The target is a type II toxin-antitoxin system mRNA interferase toxin of the RelE/StbE family, from Verrucomicrobiota.

Target sequence: MSQATEIYSREFDSVFLKLPPRIRELVEAKIRDLGSHLADFPHRRLKGRSEYRLRAGDYRIIYEFDRARNILYLIAIGHRREVYR

Starting nanobody, numbered sequentially along the chain: EVQLQASGGGLVQAGGSLRLSCAASGRTSSIYAAAWFRQAPGKEREFVTAINWDNGITSYTDSVKGRFTISRDNAKNTVYLEMNSLKPEDTAVYYCATSGFWPGRGGTRDEFYDYWGQGTQVTVSS

The predicted pose of the binder on its target:
């Protein structure tokens, strides 16, 4: 199984690129793991939405994917406690 | 919908220079990435370079590093490719493309780009 190709939205990058280096490394590792078995990953869909979520420590990554083309769309990322402010 | 018009190609001797332009029109606010690809006769279309529309981060295929420079002009919605020290191996039709996503390390695949120009011919004579 080949590694999925990751593509990044403007919204995702606006947060991700400002994260501390160690947090960026954690997020990258989680995304890479997800992309290494995209078809078999236990995807968790957001309630009432088409997107999925992936947890990376205190952060939540919002994504979509195209299984047939092996593409992972990085839509947004945020600190999970800020989601409920 | 984004419309792209590439121009600036031509015939040049090895060692020469050319500057390509790609003008974008339509829904240009959706552009997050712009790229140049090229296709030589009998070969598959290949990635040359890309630029992030917002922060200007660039990437280049190894064979053009140090010789080609991608840039953009926000006021004109235009992306450029400055080609220096041209080699016969650079002969190809050059295409510009844009996307609403920044494709990171995977940006070398043409399927990640949503809109394409018609291309402009670059011919480098030995």
């Amino acid at each position: 199984m080949s590694q999925a190709t990751e593509i990044y939205s403007r919204e995702f990058d606006s947060v991700f690129l400002k994260l501390p280096p160690r947090i960026r490394e954690l997020v990258e590792a989680k995304i890479r793991d997800l992309g290494s078995h995209l078809a078999d990953f236990p995807h968790r869909r957001l309630k009432g939405r088409s997107e999925y979520r992936l947890r990376a420590g205190d952060y939540r990554i919002i994504y979509e994917f195209d299984r047939a083309r092996n593409i992972l769309y990085l839509i947004a990322i945020g600190h999970r406690r800020e989601v409920y402010r | 919908e984004v419309q792209l018009q590439a121009s600036g190609g031509g015939l040049v001797q090895a060692g020469g220079s050319l500057r390509l332009s790609c003008a974008a029109s339509g829904r240009t606010s959706s552009i997050y990435a712009a790229a140049w690809f090229r296709q030589a006769p009998g070969k598959e279309r290949e990635f040359v370079t890309a630029i992030n529309w917002d922060n200007g981060i660039t990437s280049y295929t190894d064979s053009v590093k140090g010789r080609f420079t991608i840039s953009r002009d926000n006021a004109k919605n235009t992306v450029y490719l400055e080609m220096n020290s041209l080699k016969p191996e650079d002969t190809a039709v050059y295409y510009c493309a844009t996307s609403g996503f920044w494709p990171g390390r995977g940006g070398t695949r043409d399927e990640f780009y949503d809109y394409w120009g018609q291309g402009t011919q670059v011919t480098v004579s030995s």

Every structure and binding outcome here is computed, and none has been measured.

What happens when the binder takes Y32R in CDR1 and W102Y in CDR3? The pair is predicted to diminish binding sharply, and no reliable complex emerges. In the parent sequence, Tyr32 lies against the target's Ser9, Arg10 and Asp13 and hydrogen-bonds to Asp13, while Trp102 forms a backbone-to-backbone hydrogen bond with target Tyr8. A new arginine might be repelled by Arg10, but the two edits cannot be judged separately.

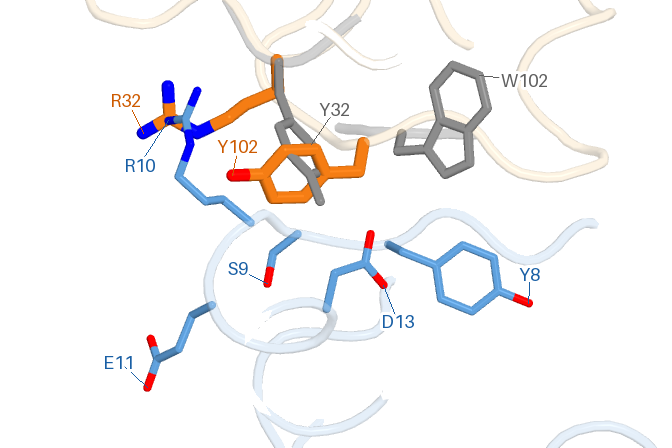
Y32R and W102Y are overlaid on the parent pose near target Tyr8, Ser9, Arg10 and Asp13, with old side chains gray, new ones orange and target residues blue. Dashes in these pictures mark polar contacts in a single prediction; only those that persist from model to model count as bonds in the text.

How do Y32H and F101V fare together? They underperform badly in silico, leaving the binder's placement uncertain. Besides replacing Tyr32, this trial removes the CDR3 ring of Phe101, which covers target Ile7, Tyr8, Ser9, Tyr73 and Ile75. Both new side chains are smaller and may leave gaps, though either edit could account for the loss.

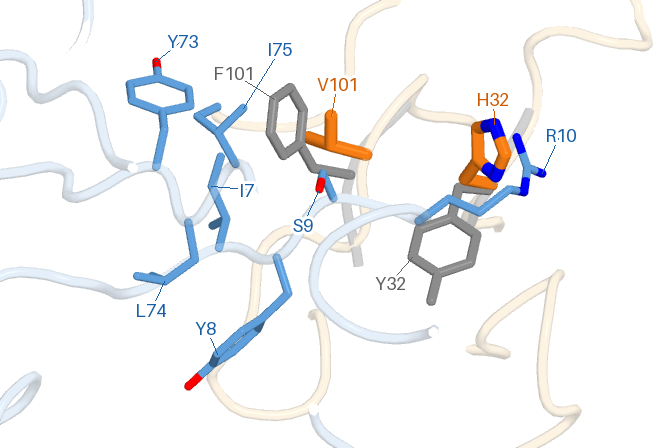
Y32H and F101V are overlaid on the parent pose beside target Ile7, Tyr8, Ser9, Arg10, Tyr73 and Ile75.

What does the charge reversal D54R do in CDR2? It is computed to be strongly unfavorable. The binder's Asp54 forms a salt bridge with Arg10, on a target helix, and the variant has no dependable pose. The likely reason is that an attraction gives way to two positive charges facing each other.

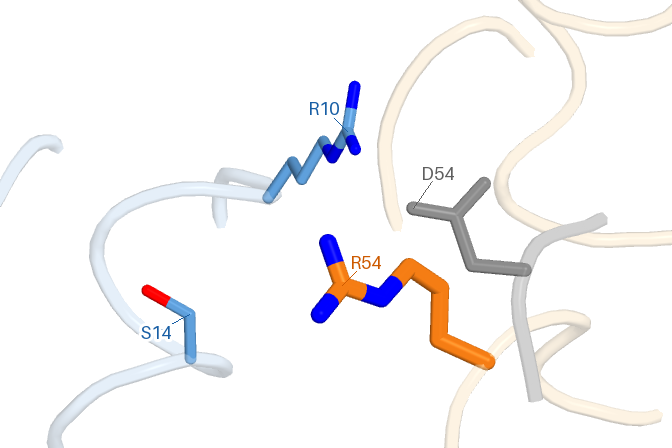
D54R is shown with target Arg10 and Ser14.

Does S29G in CDR1 make a difference? Predicted binding is essentially unchanged, and the parent sequence stays. The binder's Ser29 only grazes target Arg10, whereas Gly29 makes a backbone hydrogen bond to it. That bond brings no evident gain, and the serine side chain seems to matter little.

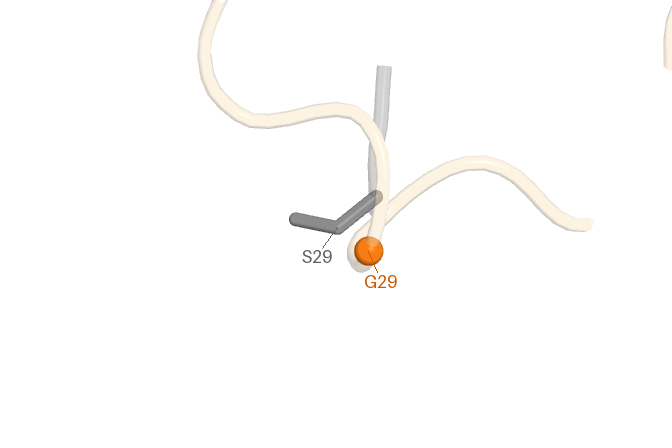
S29G is shown alone, with no target residue near enough to be drawn.

What about G106V in CDR3? This edit underperforms in silico, plainly though not drastically, and yields no trustworthy pose. The binder's Gly106 has only a glancing contact with target Thr5, which does little to explain the result. The loop may need glycine's flexibility or have no room for a branched side chain.

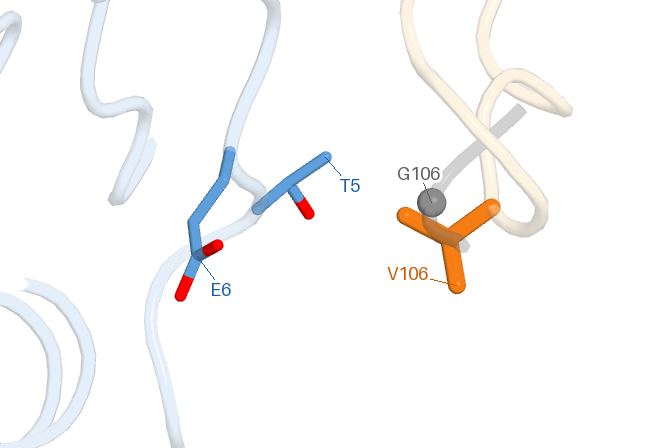
G106V is shown next to target Thr5 and Glu6.

How does the binder respond to F112D in CDR3? Its predicted binding is greatly diminished, and the complex cannot be modelled with confidence. Phe112 rests on Thr5, Ile7 and Ile71, a largely nonpolar patch on the target's strands. Aspartate would probably pay to shed its water there without finding a compensating charge.

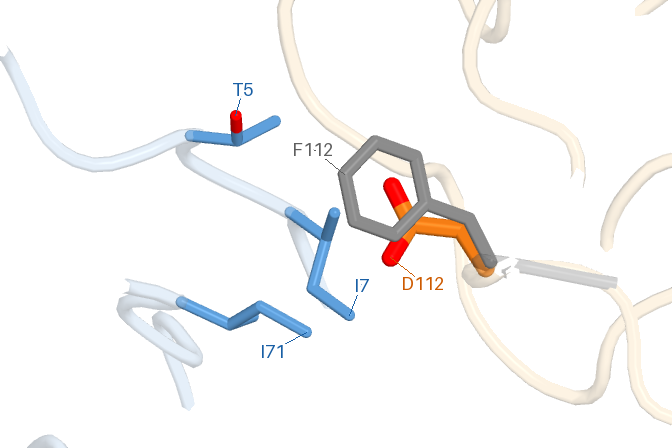
F112D is overlaid on the parent pose by target Thr5, Ile7 and Ile71.

And F112V, at the same position? It is predicted to boost binding greatly, and the variant becomes the parent sequence. Of the three target residues that phenylalanine touched, Val112 keeps only Ile7, while the binder's Arg109 now settles against target Thr5. A compact nonpolar side chain may preserve the useful contact while letting CDR3 sit more comfortably. Touching more residues does not necessarily mean fitting better.

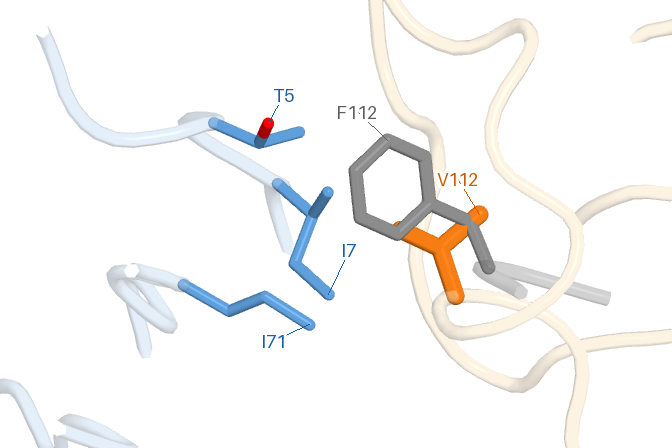
F112V is shown with target Thr5, Ile7 and Ile71.

With Val112 in place, what is the effect of F101L? The edit is computed to be highly unfavorable. Leu101 still meets target Ile7, Tyr8, Ser9 and Tyr73 but no longer reaches Ile75. A backbone hydrogen bond from the binder's Ser29 to target Arg10, present in the current parent sequence, also disappears. Hydrophobicity alone seems insufficient here, and the broad, flat ring probably covers these strands better.

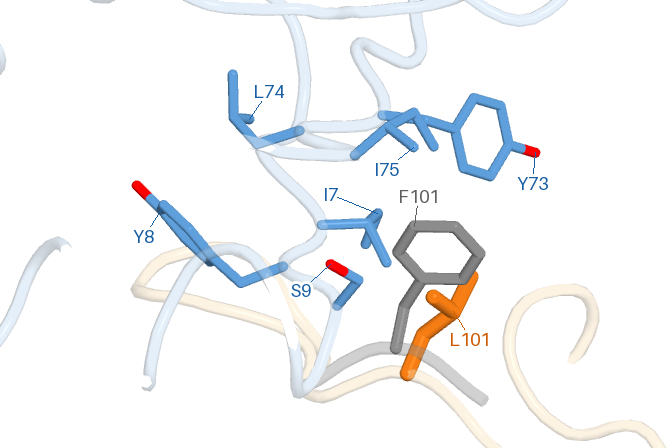
F101L is shown among target Ile7, Tyr8, Ser9, Tyr73 and Ile75.

Where does V112W lead? The variant underperforms by a wide margin in silico. The binder's Val112 sits against target Ile7, but with tryptophan no convincing pose is found. Since phenylalanine also trails valine, the simplest inference is that large rings crowd this site.

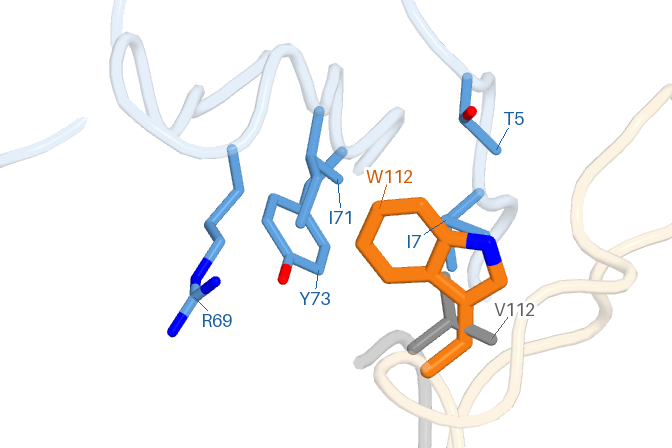
V112W is shown near target Thr5, Ile7, Arg69, Ile71 and Tyr73.

What if F101L is combined with R109F in CDR3? Together they are predicted to diminish binding severely. Leu101 loses target Tyr8 and Ile75. Arg109 had touched target Thr5 and hydrogen-bonded to both it and the backbone of target Arg69, whereas Phe109 only leans on Ile71. The binder gains a contact from Trp102 to Tyr8 and a salt bridge from Glu111 to Arg69, but these do not compensate. Because F101L fares poorly alone, the cost of R109F is unclear.

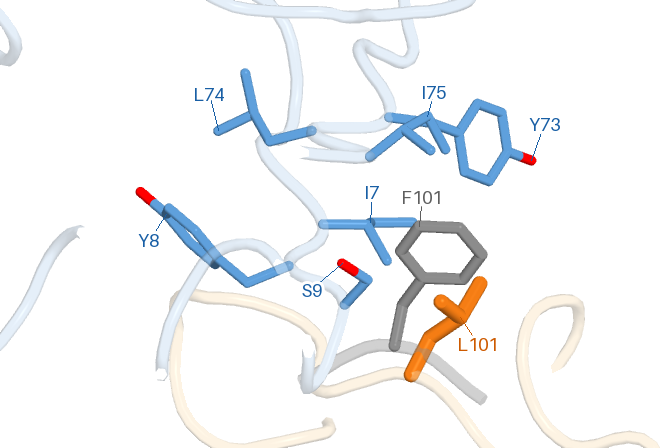
F101L, one of this trial's edits, is shown with target Ile7, Tyr8, Ser9, Tyr73 and Ile75.

Does Y32F, which removes just a hydroxyl, change the outcome? Yes, it is computed to be very unfavorable. The binder's Phe32 keeps the ring's contacts with target Ser9, Arg10 and Asp13 but cannot hydrogen-bond to Asp13. With the packing retained, that bond is probably a major part of what tyrosine offers.

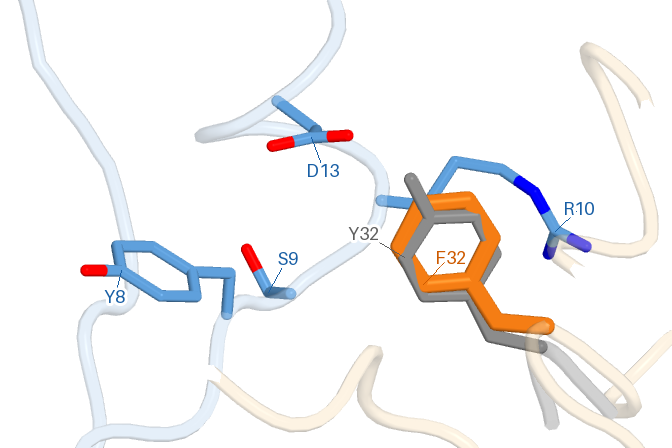
Y32F is shown beside target Tyr8, Ser9, Arg10 and Asp13.

What comes of D54G? Predicted binding falls steeply. The binder's Asp54 both lies against target Arg10 and forms a salt bridge with it, while Gly54 has no lasting contact with the target. The bond from Ser29 to Arg10 goes too. Removing the acid is costly even without adding a positive charge, which suggests that the salt bridge itself matters.

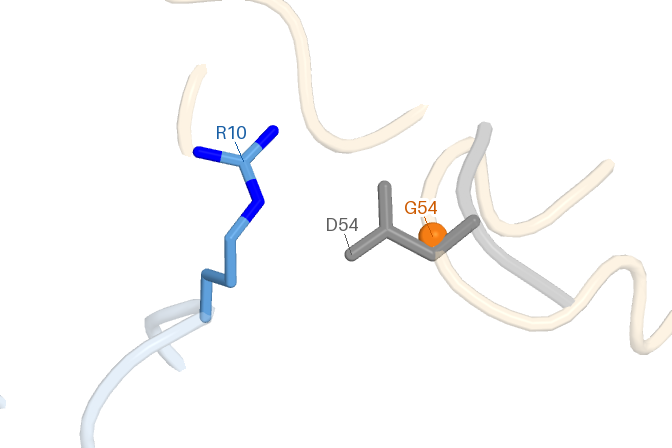
D54G is shown with target Arg10.

How does the aliphatic edit Y32I compare with the parent sequence? It heavily underperforms in silico, with no well-defined complex. Isoleucine has neither the ring that lies along target Ser9, Arg10 and Asp13 nor the hydroxyl that bonds to Asp13. The result fits the idea that this binder position needs tyrosine's combination of shape and polar tip.

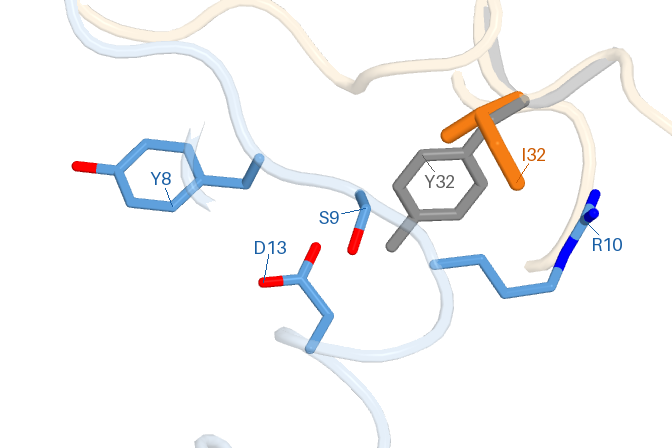
Y32I is overlaid on the parent pose near target Tyr8, Ser9, Arg10 and Asp13.

What does V112Q do? It is predicted to diminish binding by a large amount. The binder's Gln112 touches target Ile7 just as valine does, so the contacts alone do not explain the drop. A longer side chain with a polar amide may suit this nonpolar spot poorly, in keeping with the aspartate result.

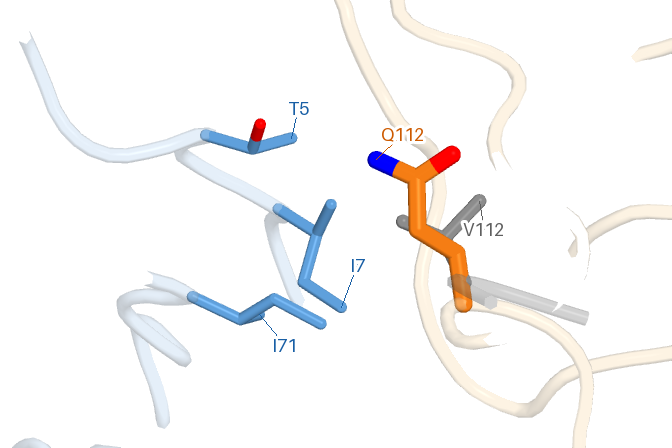
V112Q is shown with target Thr5, Ile7 and Ile71.

How do G104R and E111D, both in CDR3, work out? The pair is computed to be clearly favorable, and both edits enter the parent sequence. Gly104 had no consistent target contact, but Arg104 lies against target Tyr8 and forms a salt bridge with Asp13. Glu111 only brushed target Arg69 and Ile71, while the shorter Asp111 engages Arg69 through packing, a salt bridge and a backbone hydrogen bond. The binder's Tyr32 also gains contact with Tyr8, and Arg109 with Ile71. Matching the target's charges plausibly helps, but neither edit is tested alone, so the credit stays with the pair.

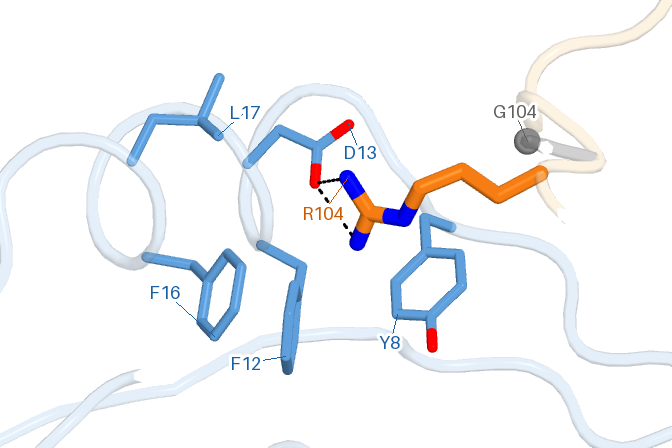
G104R is shown near target Tyr8, Phe12, Asp13, Phe16 and Leu17.

On this background, what follows from F101L with R109P? The variant falls far behind the parent sequence in silico. Leu101 again misses target Tyr8 and Ile75. Arg109, despite lying near the like charge of target Arg69, had hydrogen-bonded to its backbone and to Thr5, and rested on Thr5 and Ile71. Pro109 scarcely reaches any of them. The binder's Asp111 loses its packing and backbone bond with Arg69, and Tyr32 loses Tyr8, although Arg104 gains a backbone-to-backbone bond with target Glu6. Proline may reshape the loop, but its effect cannot be separated from that of F101L.

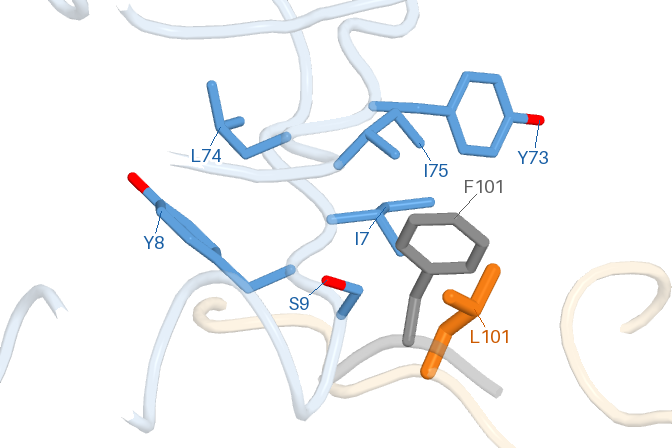
F101L, one edit of this pair, is shown beside target Ile7, Tyr8, Ser9, Tyr73 and Ile75.

Which design comes out best overall? It is the starting nanobody with G104R, E111D and F112V, which far outperforms the start in silico and has a confidently predicted interface.

Its sequence is: EVQLQASGGGLVQAGGSLRLSCAASGRTSSIYAAAWFRQAPGKEREFVTAINWDNGITSYTDSVKGRFTISRDNAKNTVYLEMNSLKPEDTAVYYCATSGFWPRRGGTRDDVYDYWGQGTQVTVSS

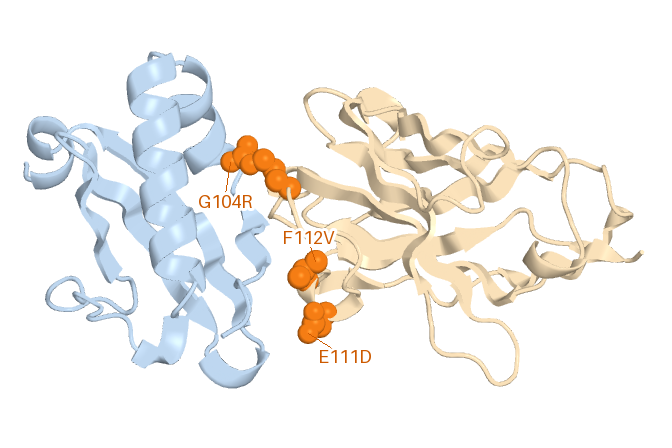
The final complex is shown with the target pale blue, the binder pale orange and the side chains that differ from the start as orange spheres.

So what does this target want from a binder? On its strands, the predictions favor nonpolar side chains of the right size: phenylalanine at binder position 101, spanning target Ile7, Tyr8, Ser9, Tyr73 and Ile75, and a compact valine at 112 against Ile7. Alongside them, the binder's Trp102 pairs its backbone with target Tyr8. At the helix bearing Arg10 and Asp13, they favor polar partners: tyrosine at binder position 32 to hydrogen-bond with Asp13, and aspartate at 54 to bridge to Arg10, which also bonds to the backbone of binder Ser29 and Ile31.

The predictions also favor Arg104 and Asp111 as a pair, facing target Asp13 and Arg69 respectively. The binder's Arg109 links target Thr5, Arg69 and Ile71, and its Arg105 bridges to target Glu6, though neither one's contribution is isolated. The changes they disfavor are losing the hydroxyl at binder position 32, removing or reversing the charge at 54, trading the ring at 101 for leucine, putting valine in place of Gly106, and placing a bulky, polar or charged side chain at 112.